The target was an HIT domain-containing protein from Eubacteriales.

Target sequence: MADPCKFCEDASLRPDMVEVGPVPGGVLYLHRDQTHSGRLLLASRRHVKKVTDLSFQEYRELMDSVYRAAQAVTDLLHPDKINYLIFGDTGAHLHIHIVPKYRDGKDWGKVFLTDEPTPVLLPDAEYLSLRAGLRRRLGLESNQEGFSWAIF

Starting minibinder sequence: SSELTKESIERVDKAFAMAEEYKKGRLSGEEIKELQELIREMDEKGVLLDPEEHKDMMDIIAGK

The two are predicted to dock like this:
Amino acid sequence: MADPCKFCEDASLRPDMVEVGPVPGGVLYLHRDQTHSGRLLLASRRHVKKVTDLSFQEYRELMDSVYRAAQAVTDLLHPDKINYLIFGDTGAHLHIHIVPKYRDGKDWGKVFLTDEPTPVLLPDAEYLSLRAGLRRRLGLESNQEGFSWAIF
Amino acid sequence: SSELTKESIERVDKAFAMAEEYKKGRLSGEEIKELQELIREMDEKGVLLDPEEHKDMMDIIAGK
């Protein structure tokens, strides 16, 4: 059976991700695999397959939101670096991996791999806590019907 | 665990939205009691791990 696009569905919960909220140019998600603590996915608002399918204005908004998400996760978790990955040869919906990395953590100095064979799953309450912390830093808590241009 | 549900997400979002209204003095006494109960629930379940958020929420319980 064919699965619908997980990024186009109106669902706050999925087996592999938890919606953080709408942001300019897209929707931000917390990945369920937290091998790299704070790992996010930022999906383009419009269902397009490639970066070059975006208008330039859509691209600018999406990349501005990458920057804002990186600031939020840095302020919350203090990673040593953040890796950014856009590929998805087999994916149907454009998204960006935002992957915090820690000097004493997994894959430091190496390429991040998206399909971890032994994923780290957190207690459920910790996903809620991370989500709330990100939403607060992104200015999403005062407006649940849309996105916010909150200043960090 | 059973704590990550659509309902728990909505309750957490509601609590933080109400906390913003509380800071603005826009909640009735009845709404303040509701917010305080949501905060107690979140604290018991380990949802308030960020120290800044925890302090802000405990201040609301204390009536500050």

Every structure and outcome here reflects a prediction model's reading of the interface, and none was measured in an experiment.

Trial 1 made the substitution D13→Y in the binder's first helix, where the aspartate had formed salt bridges with target R131 and R135. The change was predicted to impair binding severely, and the starting sequence remained the working design. The variant could not be placed on the target with confidence. A bulky, neutral ring was probably a poor replacement for a carboxylate paired with arginines.

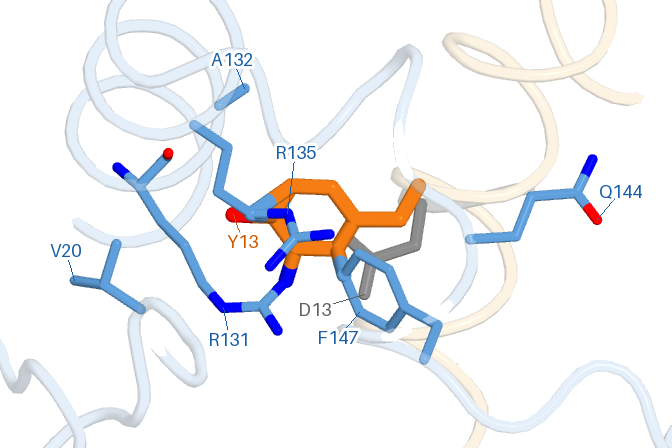
D13→Y, with the old side chain in gray, the new one in orange and target residues, including R131, A132 and R135, in blue. Only one of the repeated predictions is pictured each time, with dashes for its possible hydrogen bonds; only those that persist from model to model count as bonds in the text.

Trial 2 introduced E53→R in the third helix. The glutamate had rested against target R136, formed a salt bridge with R137 and hydrogen-bonded to the backbone of G133. Computed binding went down, and the substitution was dropped. The arginine paired with target E141 but lay against the positively charged R136, and repulsion there may have outweighed the new pairing. Elsewhere, binder L4 lost its backbone hydrogen bond to target D124.

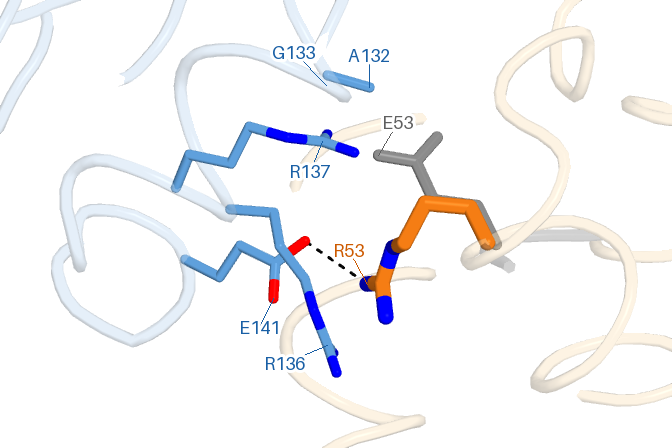
E53→R with target G133, R136, R137 and E141.

Trial 3 tested D13→R, reversing the charge that had paired with target R131 and R135. It came out far behind in the prediction and was not kept. No reliable bound arrangement emerged, so new contacts could not be read. The likely cause was a positive side chain facing target arginines, which would turn attraction into repulsion.

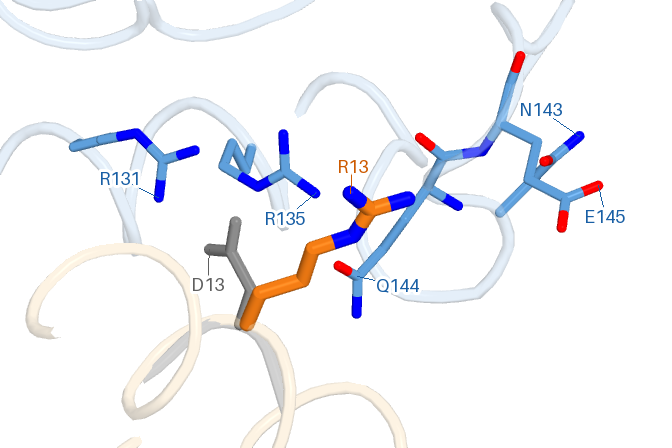
D13→R, laid onto the earlier design's pose, with target R131 and R135.

In trial 4, L4→A shortened a residue in the binder's N-terminal loop. The leucine had nestled among target L13, D124, Y127 and L128, with a backbone hydrogen bond to D124. This was computed to be highly unfavorable, so L4 stayed. The alanine held no consistent contact and the binder shifted, bringing its S8 against target L128 and its I9 against target R131, while its E53 lost the salt bridge to target R137. The leucine appeared to be a hydrophobic anchor that a methyl group could not replace.

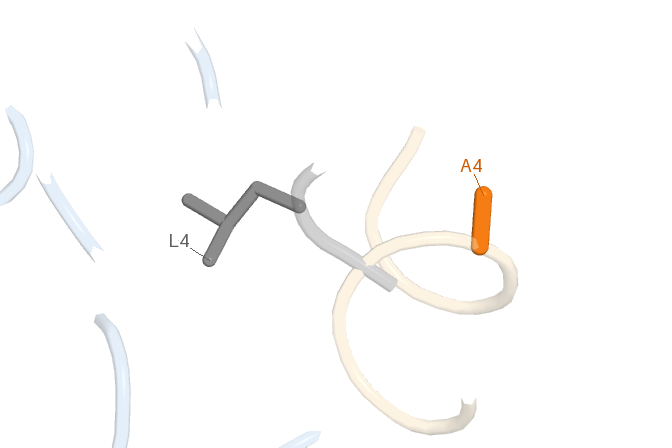
L4→A, with the old binder laid onto the new pose and no target residue near enough to draw.

Trial 5 made K6→R in the first helix, where the lysine had only grazed target S12 and L13. Computed binding was about the same, and the working design kept K6. The arginine brushed those residues as well as target D10 and A11. Exchanging one long, positive side chain for another probably mattered little at so loose a contact.

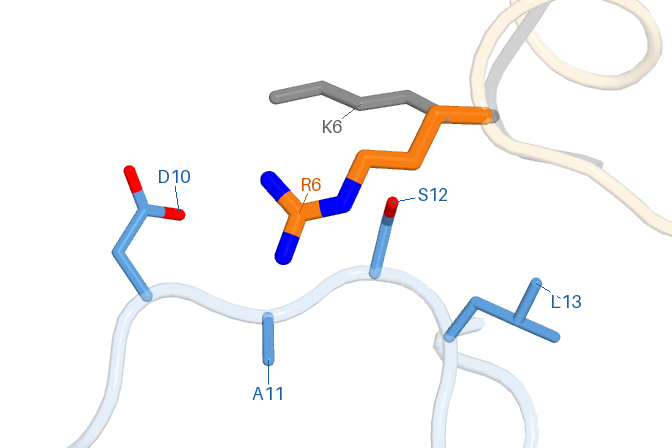
K6→R with target D10, A11, S12 and L13.

Trial 6 placed S2→H in the N-terminal loop, at a serine in faint contact with target D124. The variant came out roughly level in the prediction and was set aside. The histidine merely skimmed target D124 and A125, suggesting that its ring found little useful packing.

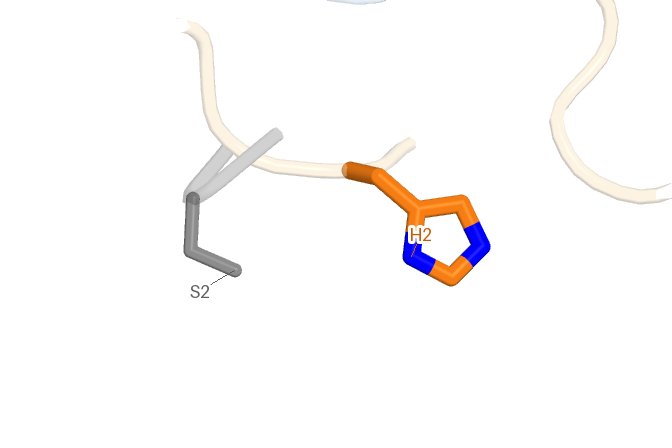
S2→H, with the old binder laid onto the new pose and no target residue within drawing range.

Trial 7 tested F16→L in the first helix, where the phenylalanine had lain against target A132 and E141. The substitution was predicted to improve binding and entered the working design. Leucine kept the same partners, so a smaller, non-aromatic side chain may simply have fitted better. Charge pairings also shifted: binder E52 gained a salt bridge to target R136, and binder E53 lost its own to target R137. Binder D13 and E52 drew near the like charges of target E141 and D75, respectively, so the contacts offered no single explanation.

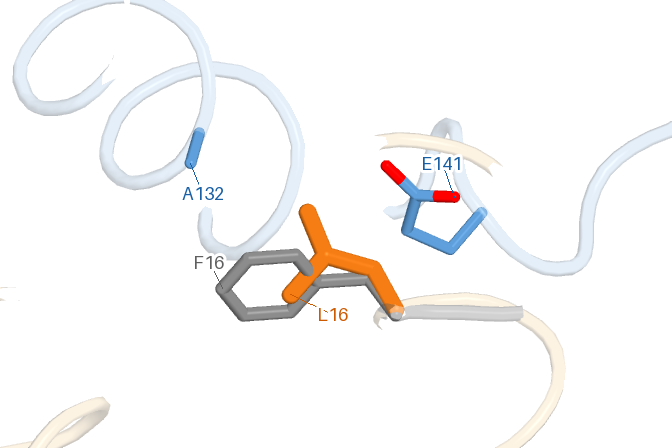
F16→L with target A132 and E141.

Trial 8 introduced G46→R at a loop glycine that had lightly touched target A125 and S129. Computed binding fell sharply, and the glycine was retained. The arginine made only the same faint contacts, while binder E52 and E53 lost their salt bridges to target R136. Binder A17 met target W149, and binder E20 pressed against the similarly charged target E141. The local contacts did not explain the drop, though the loop may have needed glycine's backbone freedom.

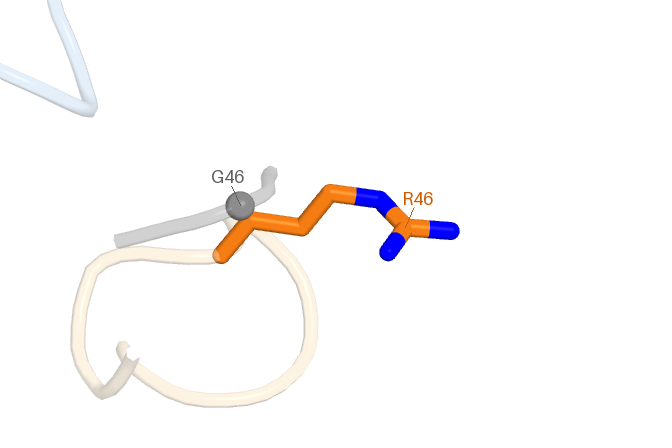
G46→R, with no target residue close enough to be drawn.

In trial 9, D13→Q replaced the aspartate that bridged target R131 and R135 and now also lay near target E141. This was predicted to be very damaging, and the working design was left as it was. The model gave no trustworthy placement of the binder. Because glutamine can hydrogen-bond but carries no charge, polarity alone seemed insufficient here, although its extra length may also have counted.

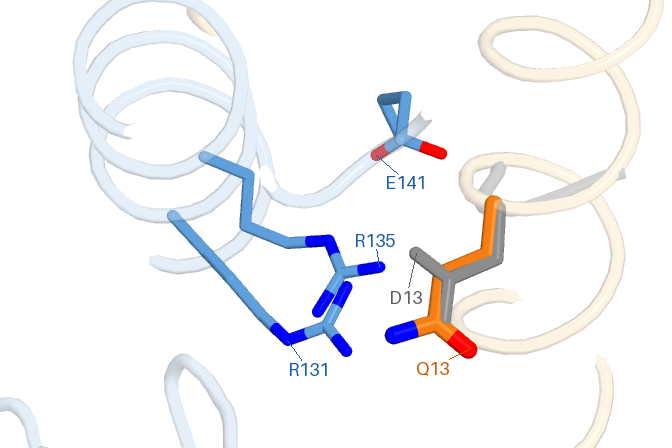
D13→Q, laid onto the earlier design's pose, with target R131, R135 and E141.

Trial 10 made E53→M, at a glutamate that in the working design leaned on target R136 and formed a salt bridge with it. The variant came out ahead in the prediction, and M53 was carried forward with L16. Methionine lay against both target A132 and R136, and binder D56 also settled against R136, although binder E52 lost its salt bridge there. A flexible, nonpolar side chain covering the alanine and the arginine's aliphatic stem was apparently worth more than an exposed charge pair.

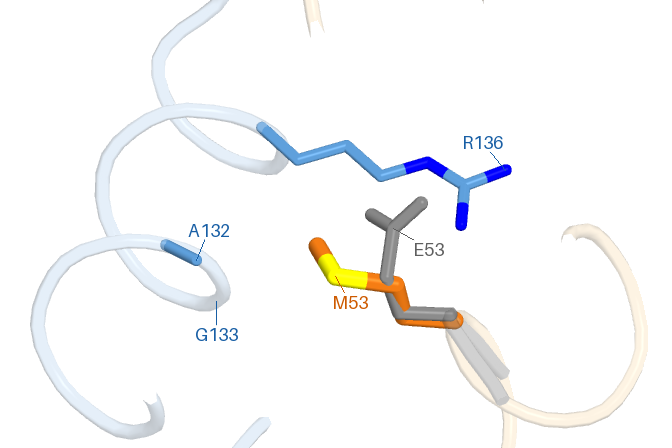
E53→M with target A132, G133 and R136.

Trial 11 tested S2→V, at the loop serine that had scarcely reached target D124. The change was computed to be favorable and joined the working design. Valine sat against target A125 and L128. Its compact, branched side chain probably extended the hydrophobic contact that binder L4 already made with this target helix.

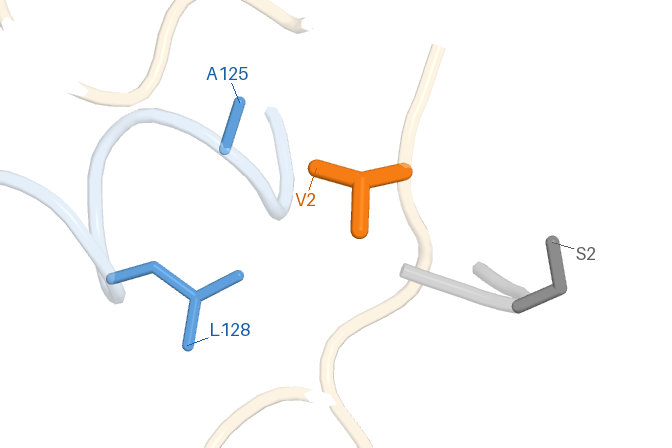
S2→V with target A125 and L128, the old binder laid onto the new pose.

Trial 12 introduced V47→I in a binder loop. The valine had contacted target L128 and made a backbone hydrogen bond to target S129. The substitution was predicted to be tolerated, with no clear gain, so V47 stayed. Isoleucine preserved those interactions and also reached target A125, but the added packing seemed to contribute little.

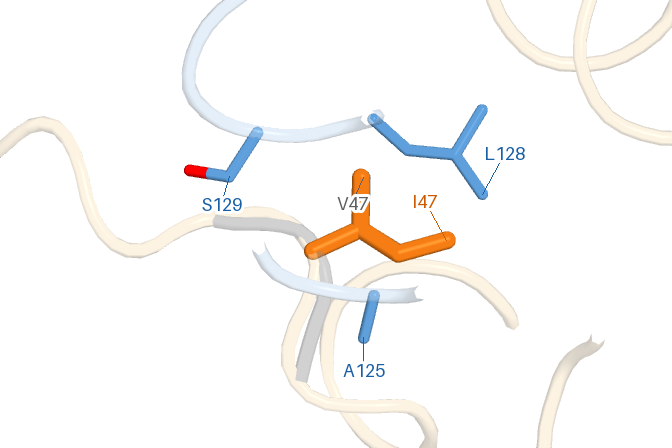
V47→I with target A125, L128 and S129.

In trial 13, D13→A removed the carboxylate that paired with target R131 and R135. Computed binding dropped steeply, and the variant was discarded. The alanine only brushed target E141, which now lay against binder L16 instead of binder E20. Since alanine added no bulk, the missing salt bridges were the likeliest cause, consistent with the tyrosine, arginine and glutamine variants.

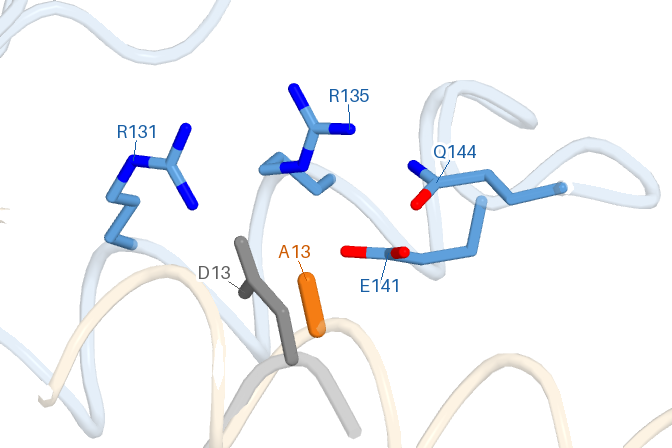
D13→A with target R131, R135, E141 and Q144.

Trial 14 made S8→L in the first helix, where the serine had been in marginal contact with target L128. It finished far behind the working design in the prediction and was not adopted. The leucine did settle against target L128, but binder V2 lost its contact with that residue and binder L4 lost target Y127. The larger side chain probably crowded a patch that its neighbors already filled.

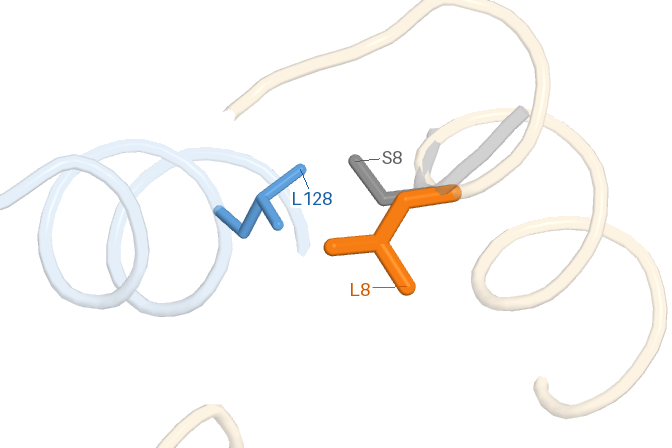
S8→L with target L128.

Trial 15 tested A17→N, at a first-helix alanine that had just reached target E141. Predicted binding was essentially unchanged, and A17 remained. The asparagine formed a hydrogen bond to the backbone of target E141. That bond may have done little more than replace the ones both groups could make with water.

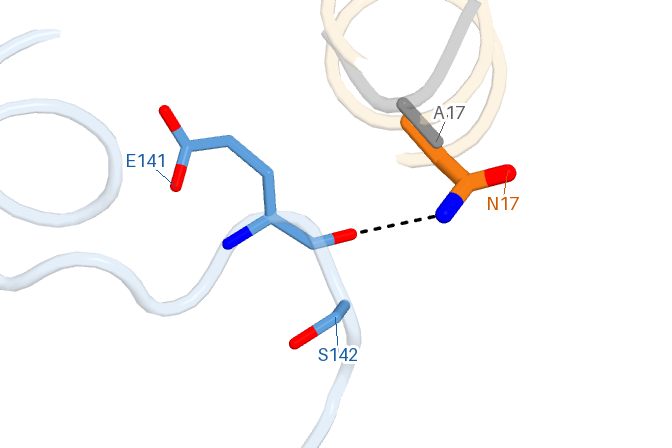
A17→N with target E141 and S142.

Trial 16 introduced L49→Q at a loop leucine that had rested on target E126 and S129, with a backbone hydrogen bond to S129. The change was computed to be about neutral and was not carried forward. Glutamine reproduced all of these contacts, which suggested that backbone placement mattered more than a hydrophobic side chain on this polar surface.

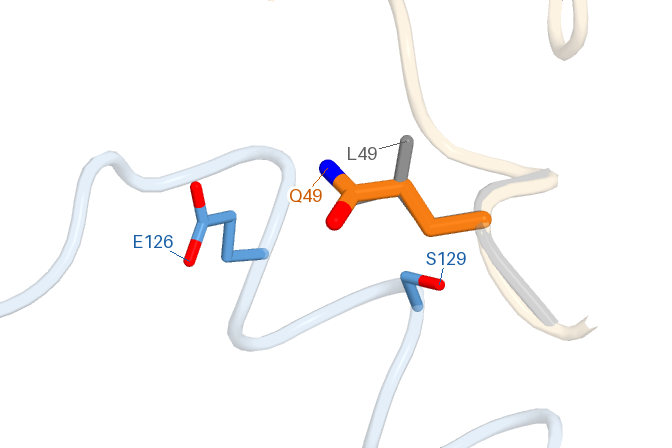
L49→Q with target E126 and S129.

In trial 17, L16→M replaced the leucine that in the working design lay against target A132. Computed binding held about steady, so L16 was kept. The methionine contacted target R136 and E141 instead, while binder E20 moved away from E141 and binder D13 moved near it. One non-aromatic hydrophobic residue had apparently been traded for another with contacts of similar worth.

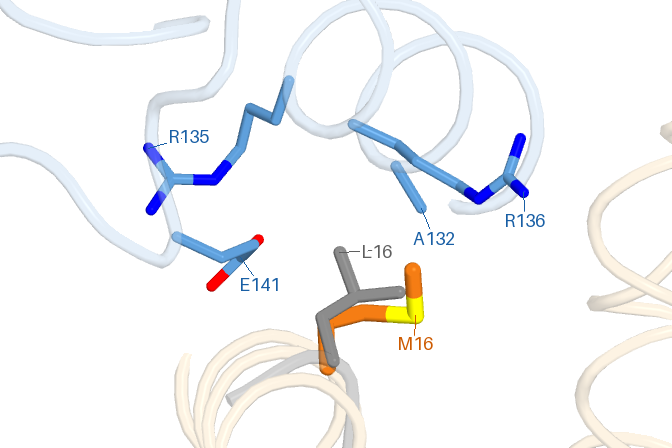
L16→M with target A132, R135, R136 and E141.

Trial 18 made K23→D in the first helix, where the lysine had sat near the like charge of target R136. The variant came out about even in the prediction, and the working design kept K23. The aspartate only grazed R136, while binder E20 gained a hydrogen bond to target S142 and binder E52 left the vicinity of target D75. With no salt bridge formed by the new residue, the position was probably too peripheral for its charge to matter much.

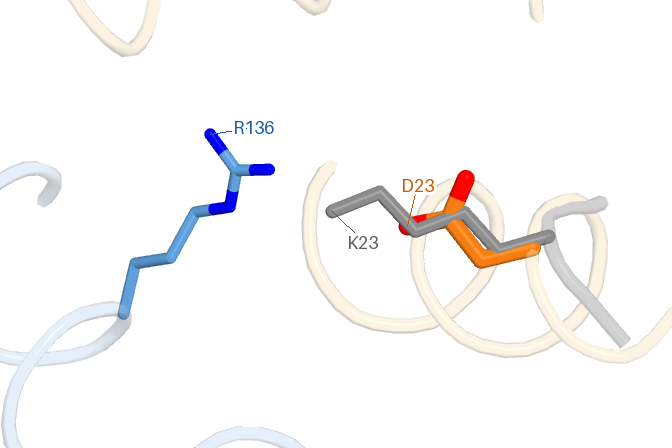
K23→D with target R136.

The best design in the series carried S2→V + F16→L + E53→M. It came out far ahead of the starting design in the prediction, and its interface was modelled with confidence.

Final sequence: SVELTKESIERVDKALAMAEEYKKGRLSGEEIKELQELIREMDEKGVLLDPEMHKDMMDIIAGK

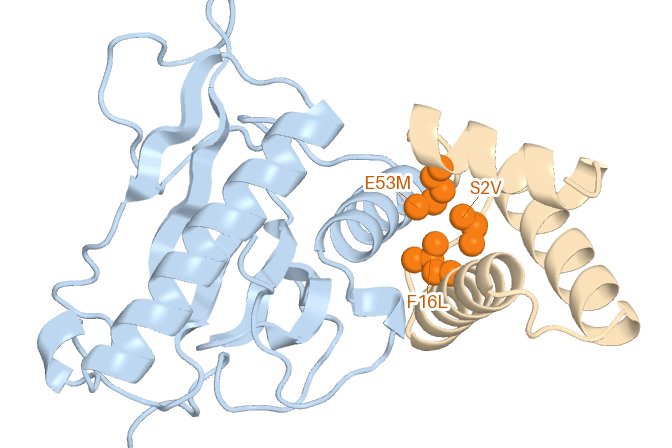
The whole final complex, with the target in pale blue, the binder in pale orange and the side chains that differ from the start as orange spheres.

Overall, the predictions favored a binder anchored by D13 and L4. Binder position 13 called for a negative charge facing target R131 and R135, since aromatic, positive, neutral polar and small replacements were all computed to be strongly unfavorable. Binder position 4 appeared to need a substantial hydrophobic side chain against target L13, Y127 and L128. Around these anchors, the predictions preferred moderately sized nonpolar residues: valine at binder position 2 against target A125 and L128, leucine or methionine over phenylalanine at binder position 16, and methionine at binder position 53 against target A132 and R136.

Binder V47 and L49 supplied backbone hydrogen bonds to target S129 and tolerated the substitutions tried, which preserved those bonds. In the final model, binder D50 and E52 paired with target R137 and binder D56 with target R136, though these acidic positions were never varied. The predictions argued against arginine at binder position 53 or in place of binder G46, and against the bulk of leucine at binder position 8. An extra hydrogen bond or a charge reversal at the rim left computed binding about the same, so what they favored most was keeping the anchors and fitting nonpolar side chains around them without crowding.